# Substitutions in an antibody Fv against a Bacteroidota plasmid stabilization protein

The antibody Fv covered a mixed surface on its target, a plasmid stabilization protein from Bacteroidota. A helical face presented aliphatic and aromatic side chains among polar ones, and adjoining strands and loops contributed threonines, histidines, a tryptophan and an asparagine. All structures and effects on binding were computed, not measured.

Target sequence: MEKIIIYLPEVRIYFNDLMDVLFKQEYFGFMDSAEEYVLKIKSFIEENIATFPAKNTPVELQQYGEKYLTYKANEHTSWYIFFSQIEQNYFIKFITNNHTSLAAKLNIDY

Starting Fv: VH: QVQLVQSGGGLVQPGGSLRVSCAASGFDLEYSWMDWVRQAPGKGFEWVGRSRNKYNNFTTEYAASVRGRFTISRHTSEDLLYLELNTVKTEDTAVYFCARVRVFPLLPVFLALGMDIWGQGTMVTVSS VL: DIQMTQSPSSVSASVGDRVIITCRASQGISYLLAWYQQKPGRAPRLLIYDASTLQSGVPSRFSGRGSGTEFTLTINSLQPEDFATYYCQQLYSTPFTFGGGTKVEIK

The two are predicted to dock like this:
Amino acid sequence: MEKIIIYLPEVRIYFNDLMDVLFKQEYFGFMDSAEEYVLKIKSFIEENIATFPAKNTPVELQQYGEKYLTYKANEHTSWYIFFSQIEQNYFIKFITNNHTSLAAKLNIDY
Amino acid sequence: QVQLVQSGGGLVQPGGSLRVSCAASGFDLEYSWMDWVRQAPGKGFEWVGRSRNKYNNFTTEYAASVRGRFTISRHTSEDLLYLELNTVKTEDTAVYFCARVRVFPLLPVFLALGMDIWGQGTMVTVSS
Amino acid sequence: DIQMTQSPSSVSASVGDRVIITCRASQGISYLLAWYQQKPGRAPRLLIYDASTLQSGVPSRFSGRGSGTEFTLTINSLQPEDFATYYCQQLYSTPFTFGGGTKVEIK
């Protein structure tokens, strides 16, 4: 069965904001580079969400979905993608990274 | 080409005031974090302060040694950054550098990585 | 304040030598450390950020390592243009303190 991935509005806004800020921070002004960074996150989600064992979301963060994926973008940066699943439908509800105070709560799970 | 060109500075008496200017070209100052750093003659560096970008509402932060005496401000439409030194002391004698901070946006946070573009430096001498 | 201690304070070396400079933080700073090169009468030049990421335009003979409290800058095969003073800086918390510097001199 084909999976369906649905990015909730807050996540779509987040990705657009991230692209805009990445573009403004890259001095040479290449929007394609900013888009490529965000595309890599989306590609990871699309390639792995149905097949890779996701972790259970800690109770403090359950409002963002029951499970999350970890995407290691580089040696120092990990993205955490929170989602809910109904059959083959994956609802991407929230995204954060290891540099936020919110991400510190991911170690509470045990 | 990306550069920072400084002006101002010079001799000032203790308790006096002066302004150091930093003109940006080749990039948008509005979207850049900018730091001031000083180097006393024959010494290492001391971080002076930071002006953050538009996404951070241009908030500023200062080292304790200058807080309340120094002010960082911008004329963003002209790509100018200023450091106003007030109530100066002899220990403020140094070469003052403006620098662009390389950042990575990991919204809502910004990760400061290092100072990738530096002005040429401006000498400030505080002497009677 | 986080103190950054550099060692050695100076080193005499010949062209082709491997030079290692150490920077120690008084508390953990993760990987949030930058290395700079400064020649007399000039502004510093960024060499390395994130402890190990080479700044654009910096030769590959420069490398950085470390995390937490101990960091190293390595110059493999020293070149004539590498004689300068090197500084580390922590970018973990204010004030963003620098090391005392390491002067690399020709032997």

Numbering ran sequentially along each chain, without an antibody numbering scheme. Heavy and light denote the Fv chains. Each variant was built from and compared with the best design so far, termed the reference, which was initially the starting Fv.

## Heavy p.Tyr55Phe

Heavy p.Tyr55Phe, in CDR-H2, was predicted to be neutral, and the reference stood. Tyrosine had hydrogen-bonded to target Asp20 and rested against Val21. Phenylalanine, lacking the hydroxyl, lost the bond but contacted target Val21 and Lys24, which may have compensated.

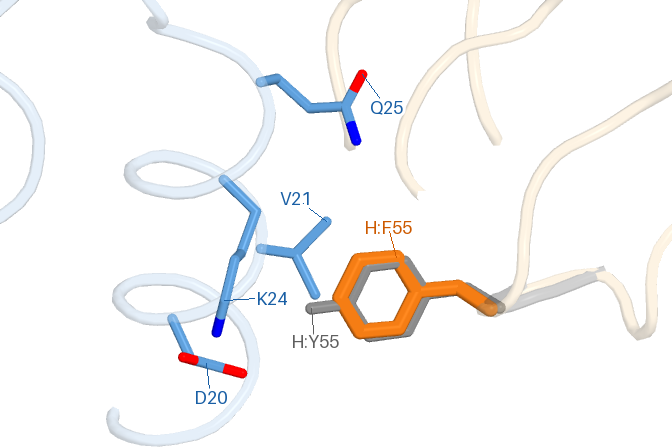
Heavy p.Tyr55Phe with the old side chain in gray, the new one in orange, and target Asp20, Val21, Lys24 and Gln25 in blue. Only one of the repeated predictions is pictured each time, with dashes for its possible hydrogen bonds; some don't hold up in repeat predictions, and the text doesn't count them.

## Heavy p.Tyr55Met

Heavy p.Tyr55Met was expected to reduce affinity greatly. The complex could not be modelled reliably, leaving the new contacts unknown. Since phenylalanine had been tolerated, a rigid ring against target Val21 probably mattered more than the bond to Asp20.

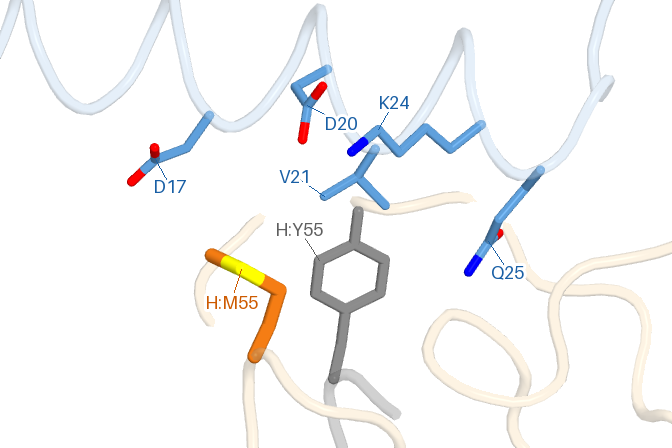
Heavy p.Tyr55Met with target Asp17, Asp20, Val21, Lys24 and Gln25.

## Light p.Tyr31Val

In CDR-L1, light p.Tyr31Val was predicted to be neutral and was not retained. Valine preserved tyrosine's contact with target His76 and added Glu75. Heavy Leu111 and light Leu32 also reached target His76, and heavy Phe110 met target Gln25, without net benefit.

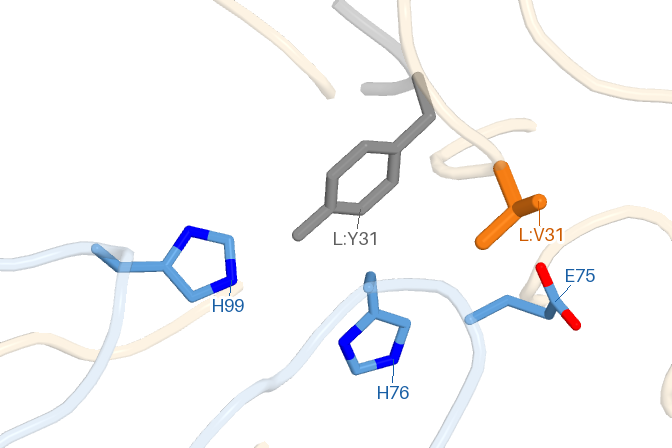
Light p.Tyr31Val with target Glu75, His76 and His99.

## Light p.Tyr31Arg

Light p.Tyr31Arg was predicted to be deleterious. Arginine kept the packing against target His76 and added a hydrogen bond to it, while heavy Pro105 shifted from target Gln25 to Leu18. These contacts did not explain the decline.

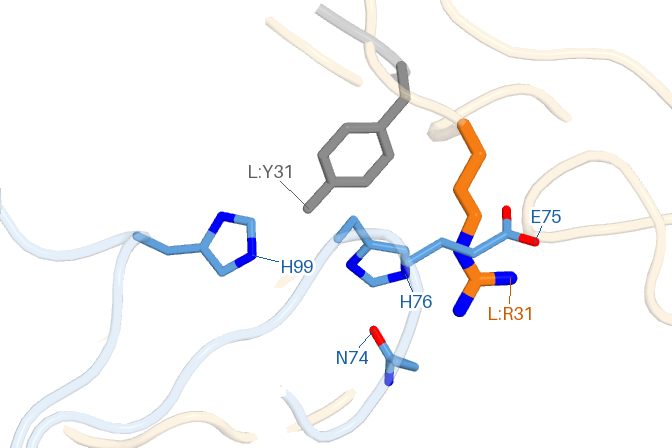
Light p.Tyr31Arg with target Asn74, Glu75, His76 and His99.

## Heavy p.Leu111Ile; light p.Tyr31Ala and p.Ser52Asn

Heavy p.Leu111Ile with light p.Tyr31Ala and p.Ser52Asn was expected to reduce affinity. In CDR-H3, isoleucine retained target His99 and gained His76. Light Ala31 lost target His76 and only grazed Glu75, while light Asn52, in CDR-L2, lost serine's marginal contact with both. Poorer light-chain coverage of this loop was a possible cause, although no substitution was isolated.

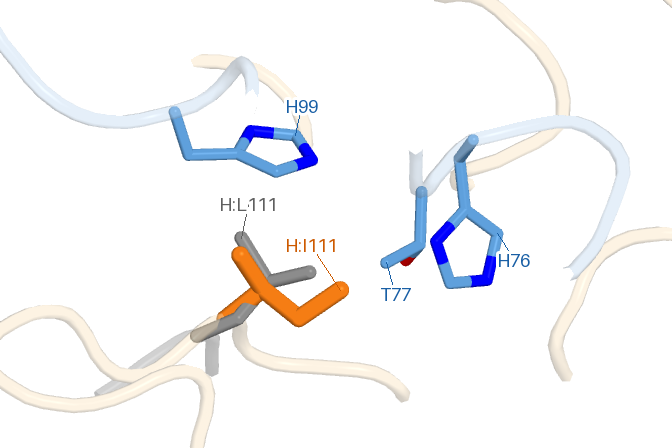
Heavy p.Leu111Ile with target His76, Thr77 and His99.

## Heavy p.Pro105Gln and p.Phe110Ile; light p.Tyr31Ser

Combining heavy p.Pro105Gln and p.Phe110Ile with light p.Tyr31Ser was predicted to be strongly deleterious. In the reference, both CDR-H3 residues lay against target Val21, and the proline also met Leu22 and Gln25. The variant had no dependable binding geometry. Loss of proline's rigidity or of either aromatic ring could have contributed.

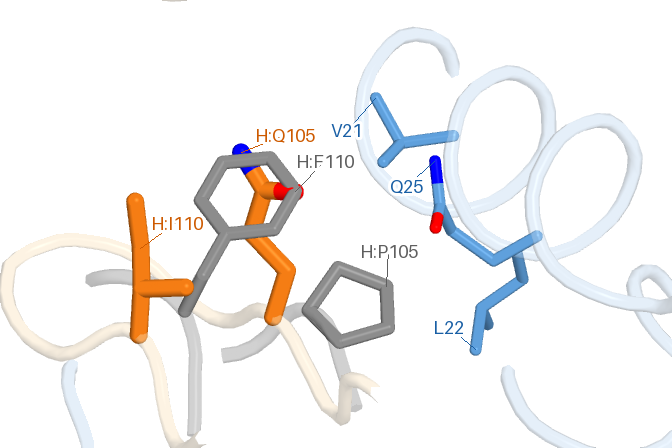
Heavy p.Pro105Gln and p.Phe110Ile, superimposed on the reference pose, with target Val21, Leu22 and Gln25.

## Heavy p.Val103Ile

Heavy p.Val103Ile, in CDR-H3, was expected to leave affinity essentially unchanged. Both side chains contacted only target Gln25, so the extra carbon found no new partner. The starting Fv remained the reference.

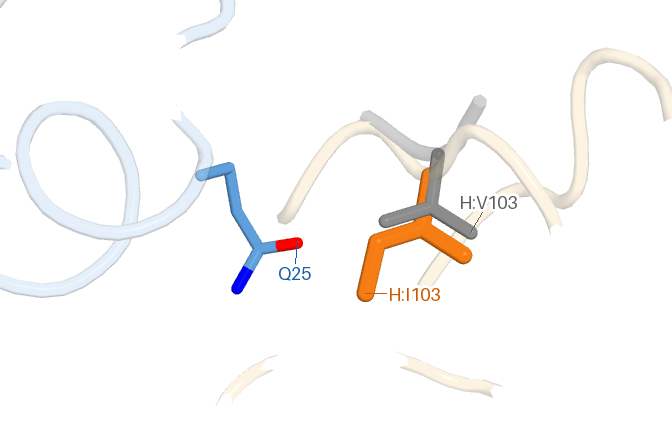
Heavy p.Val103Ile with target Gln25.

## Heavy p.Leu106Tyr and p.Met115Leu; light p.Asp50Gln

Heavy p.Leu106Tyr and p.Met115Leu with light p.Asp50Gln were expected to enhance affinity greatly, and this variant became the reference. In CDR-H3, heavy Leu106 had contacted target Thr77, Trp79 and His99, with a backbone hydrogen bond to Asn97. Tyrosine lay against target Thr77, Asn97 and His99 and hydrogen-bonded to Thr77, plausibly suiting this partly polar site.

In CDR-L2, light Gln50 kept aspartate's contact with target His76 and added a backbone hydrogen bond. Heavy residue 115 had no stable target contact before or after. Heavy Tyr31, Val103 and Pro105 lost interactions with target Gln25. This variant alone could not apportion the gain.

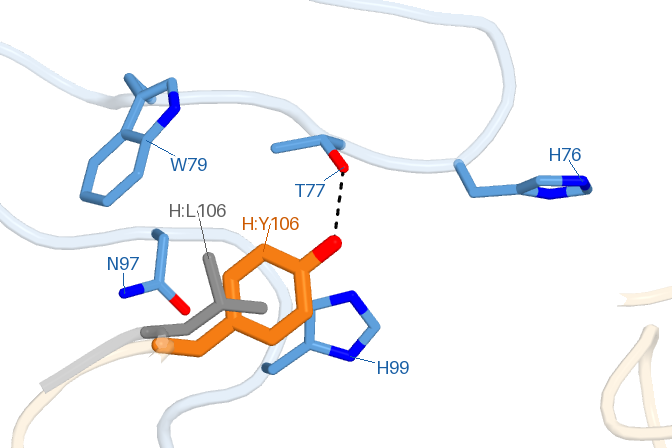
Heavy p.Leu106Tyr with target His76, Thr77, Trp79, Asn97 and His99.

## Heavy p.Tyr31Gln, p.Arg102Thr and p.Tyr106Thr

Together, heavy p.Tyr31Gln, p.Arg102Thr and p.Tyr106Thr were predicted to be highly deleterious. Heavy Gln31, in CDR-H1, still touched target Lys24 and gained a backbone bond to Gln25. Heavy Thr102 lost arginine's packing and hydrogen bond with target Tyr27. Heavy Thr106 kept target His99 and made backbone bonds to Tyr14 and Asn97, but lost Thr77. Either shortened CDR-H3 side chain might have been responsible.

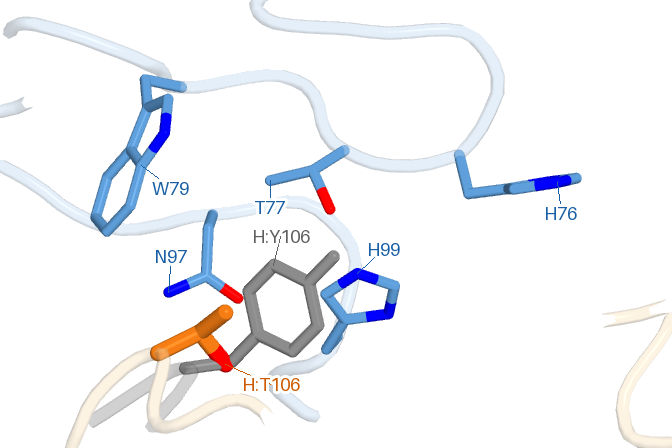
Heavy p.Tyr106Thr with target His76, Thr77, Trp79, Asn97 and His99.

## Heavy p.Tyr31Asp, p.Leu107Tyr and p.Phe110Ile

Heavy p.Tyr31Asp, p.Leu107Tyr and p.Phe110Ile were jointly expected to reduce affinity sharply. The original residues had lined the target helix: tyrosine at Lys24, leucine at Tyr14, Asp17 and Leu18, and phenylalanine at Val21. Disrupted packing there was plausible, but the variant's placement was too uncertain to assign contacts.

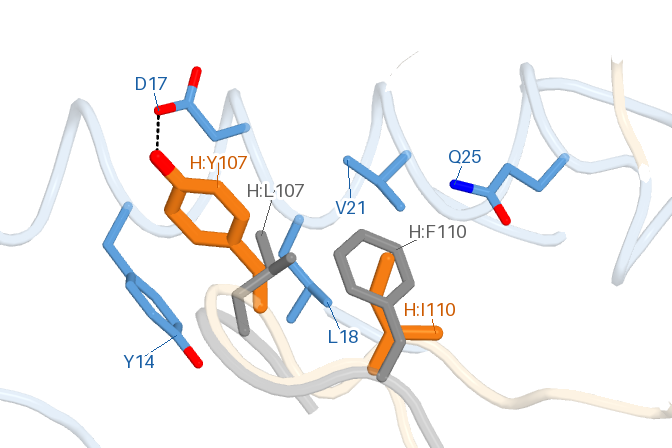
Heavy p.Leu107Tyr and p.Phe110Ile with target Tyr14, Asp17, Leu18, Val21 and Gln25.

## Light p.Ser30Asp

Light p.Ser30Asp was predicted to be beneficial and was carried forward. Neither residue at this CDR-L1 position consistently touched the target. Heavy Phe110 gained contact with target Gln25, but no direct interaction explained the benefit of the added negative charge.

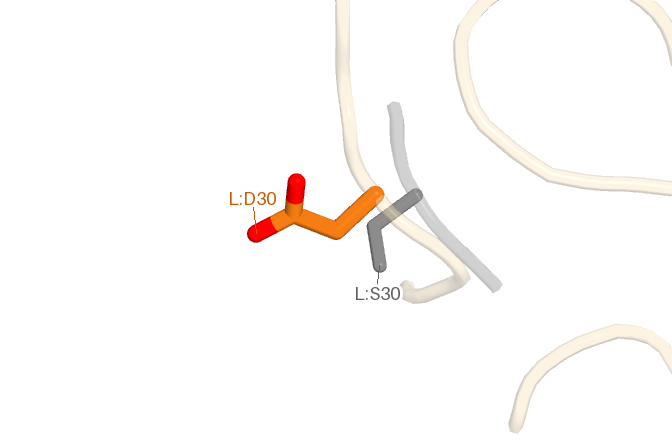
Light p.Ser30Asp, with no target residue near enough to be drawn.

## Heavy p.Tyr106Leu

The reversion heavy p.Tyr106Leu was expected to reduce affinity greatly. Leucine contacted target Thr77, Trp79, Asn97 and His99 and made a backbone bond to Asn97, but the hydrogen bond to Thr77 disappeared. Light Gln50 also lost its bond to target His76. Gains elsewhere, including a salt bridge from heavy Arg100 to target Glu26, did not compensate. This isolated heavy Tyr106 as a major contributor in the reference.

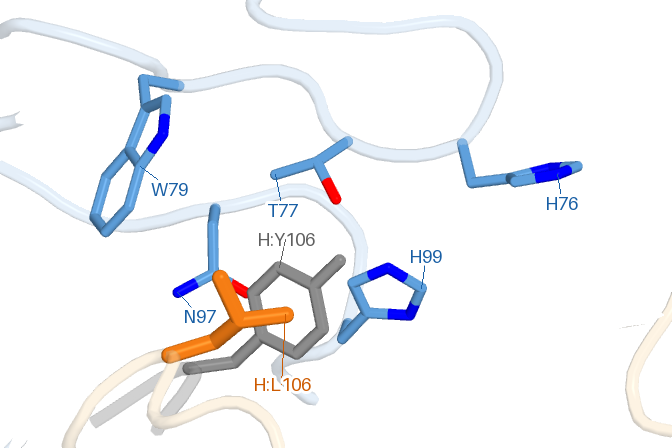
Heavy p.Tyr106Leu with target His76, Thr77, Trp79, Asn97 and His99.

## Heavy p.Val103Phe

Heavy p.Val103Phe was predicted to be strongly deleterious. Valine had only brushed target Gln25 and Tyr27, whereas phenylalanine packed against Gln25 and formed a backbone bond with it. However, hydrogen bonds from heavy Leu107 to target Asn97 and from light Tyr31 to target His99 were lost. Given the earlier tolerance of isoleucine, the bulkier ring may have displaced the surrounding loops.

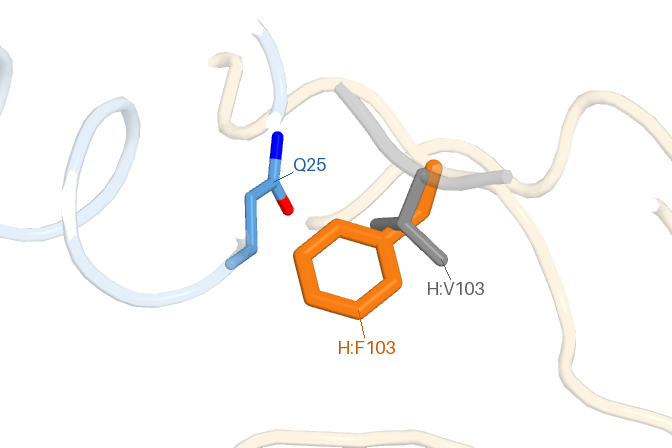
Heavy p.Val103Phe with target Gln25.

## Heavy p.Tyr106Phe

Heavy p.Tyr106Phe was expected to reduce affinity. Phenylalanine kept tyrosine's packing partners, adding target Trp79 and a backbone bond to Asn97, but lost the hydrogen bond to Thr77. Heavy Leu107 also lost its backbone bond to target Asn97. The penalty was smaller than with leucine, suggesting that both ring and hydroxyl contributed.

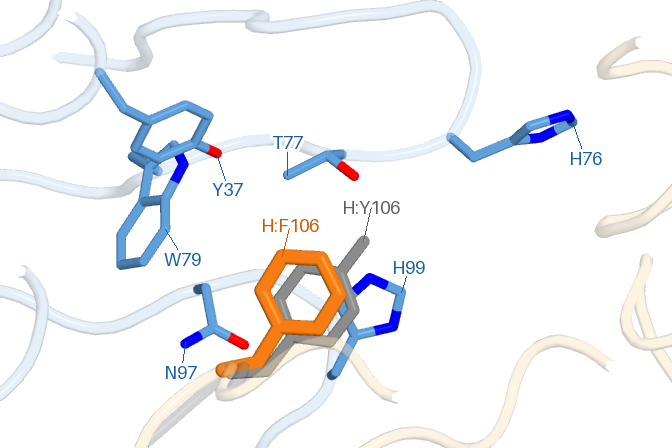
Heavy p.Tyr106Phe with target Tyr37, His76, Thr77, Trp79, Asn97 and His99.

## Heavy p.Tyr106Phe; light p.Tyr31Trp and p.Ser52Lys

Heavy p.Tyr106Phe with light p.Tyr31Trp and p.Ser52Lys was predicted to be highly deleterious. The bond to target Thr77 was again absent. Light Trp31 still contacted target His76 and His99 but lacked tyrosine's hydrogen bond to His99. Light Lys52 exchanged serine's bond to target His76 for a salt bridge with Glu75, and light Gln50 lost its backbone bond. The light substitutions apparently deepened the penalty, though their effects were not separated.

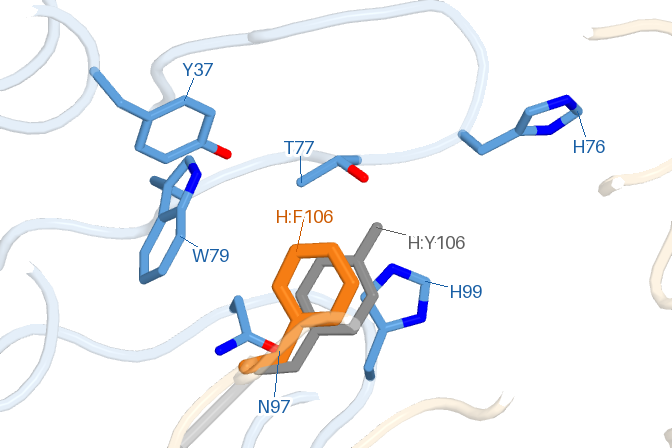
Heavy p.Tyr106Phe in the combined variant, with target Tyr37, His76, Thr77, Trp79, Asn97 and His99.

## Heavy p.Leu111Gly

Heavy p.Leu111Gly was expected to reduce affinity severely. Leucine had rested against target His99, and the variant yielded no trustworthy model of the complex. Glycine removed that side chain and may also have made CDR-H3 too flexible.

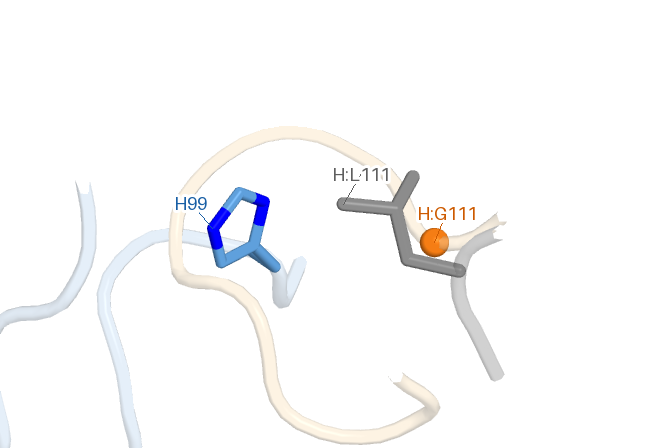
Heavy p.Leu111Gly, superimposed on the reference pose, with target His99.

## Heavy p.Asn53Gly

Heavy p.Asn53Gly, in CDR-H2, was predicted to be beneficial and was retained. Asparagine had marginally contacted target Gln25, and glycine made no stable contact. Elsewhere, heavy Phe27 reached target Glu26, heavy Tyr55 met target Lys24, and heavy Tyr31 regained its backbone bond to target Gln25. Removing the side chain may have let neighbouring residues settle closer.

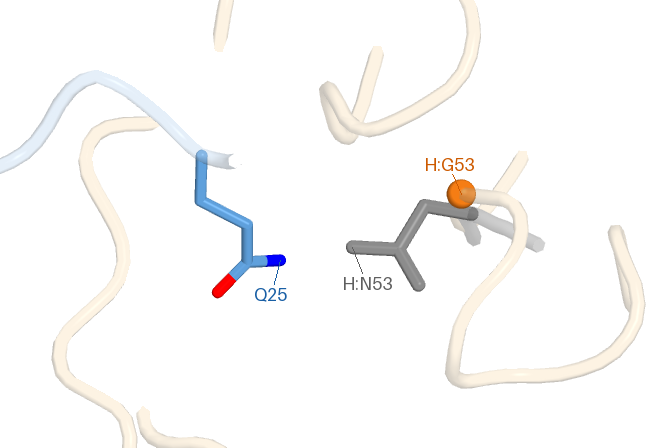
Heavy p.Asn53Gly with target Gln25.

## The resulting Fv and the target's preferences

The best design carried heavy p.Asn53Gly, p.Leu106Tyr and p.Met115Leu with light p.Ser30Asp and p.Asp50Gln. Together these were expected to enhance affinity greatly over the starting Fv, and the interface was modelled with confidence.

Resulting Fv: VH: QVQLVQSGGGLVQPGGSLRVSCAASGFDLEYSWMDWVRQAPGKGFEWVGRSRGKYNNFTTEYAASVRGRFTISRHTSEDLLYLELNTVKTEDTAVYFCARVRVFPYLPVFLALGLDIWGQGTMVTVSS VL: DIQMTQSPSSVSASVGDRVIITCRASQGIDYLLAWYQQKPGRAPRLLIYQASTLQSGVPSRFSGRGSGTEFTLTINSLQPEDFATYYCQQLYSTPFTFGGGTKVEIK

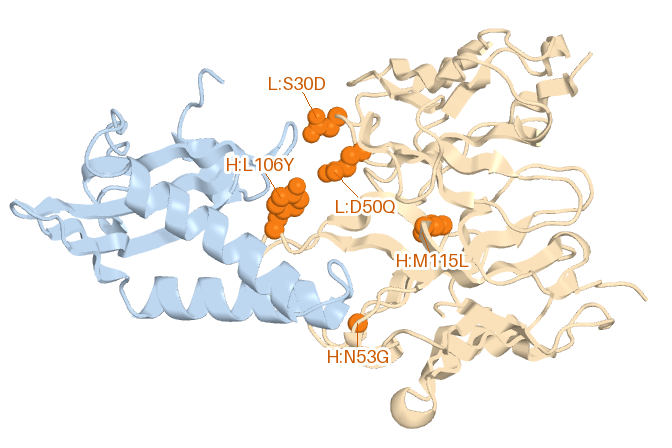
The whole complex, with the target in pale blue, the Fv in pale orange and the substituted side chains as orange spheres.

The predictions favored a largely hydrophobic CDR-H3, with heavy Phe104, Pro105, Leu107 and Phe110 covering the helical face around target Leu18, Val21 and Leu22, although none was varied alone. The clearest preference was for tyrosine at heavy 106, combining ring packing with a hydrogen bond to target Thr77. Light Tyr31, Gln50 and Ser52 supplied uncharged hydrogen-bonding partners for target His76. Also favored were an aromatic ring at heavy 55, a modest aliphatic side chain at heavy 103 and, outside direct contact, glycine at heavy 53 and aspartate at light 30.

The predictions disfavored methionine at heavy 55, phenylalanine at heavy 103, leucine or phenylalanine at heavy 106, glycine at heavy 111 and arginine at light 31. A new local hydrogen bond or salt bridge did not by itself raise predicted affinity, particularly when bonds around target His76, Thr77, Asn97 and His99 were lost.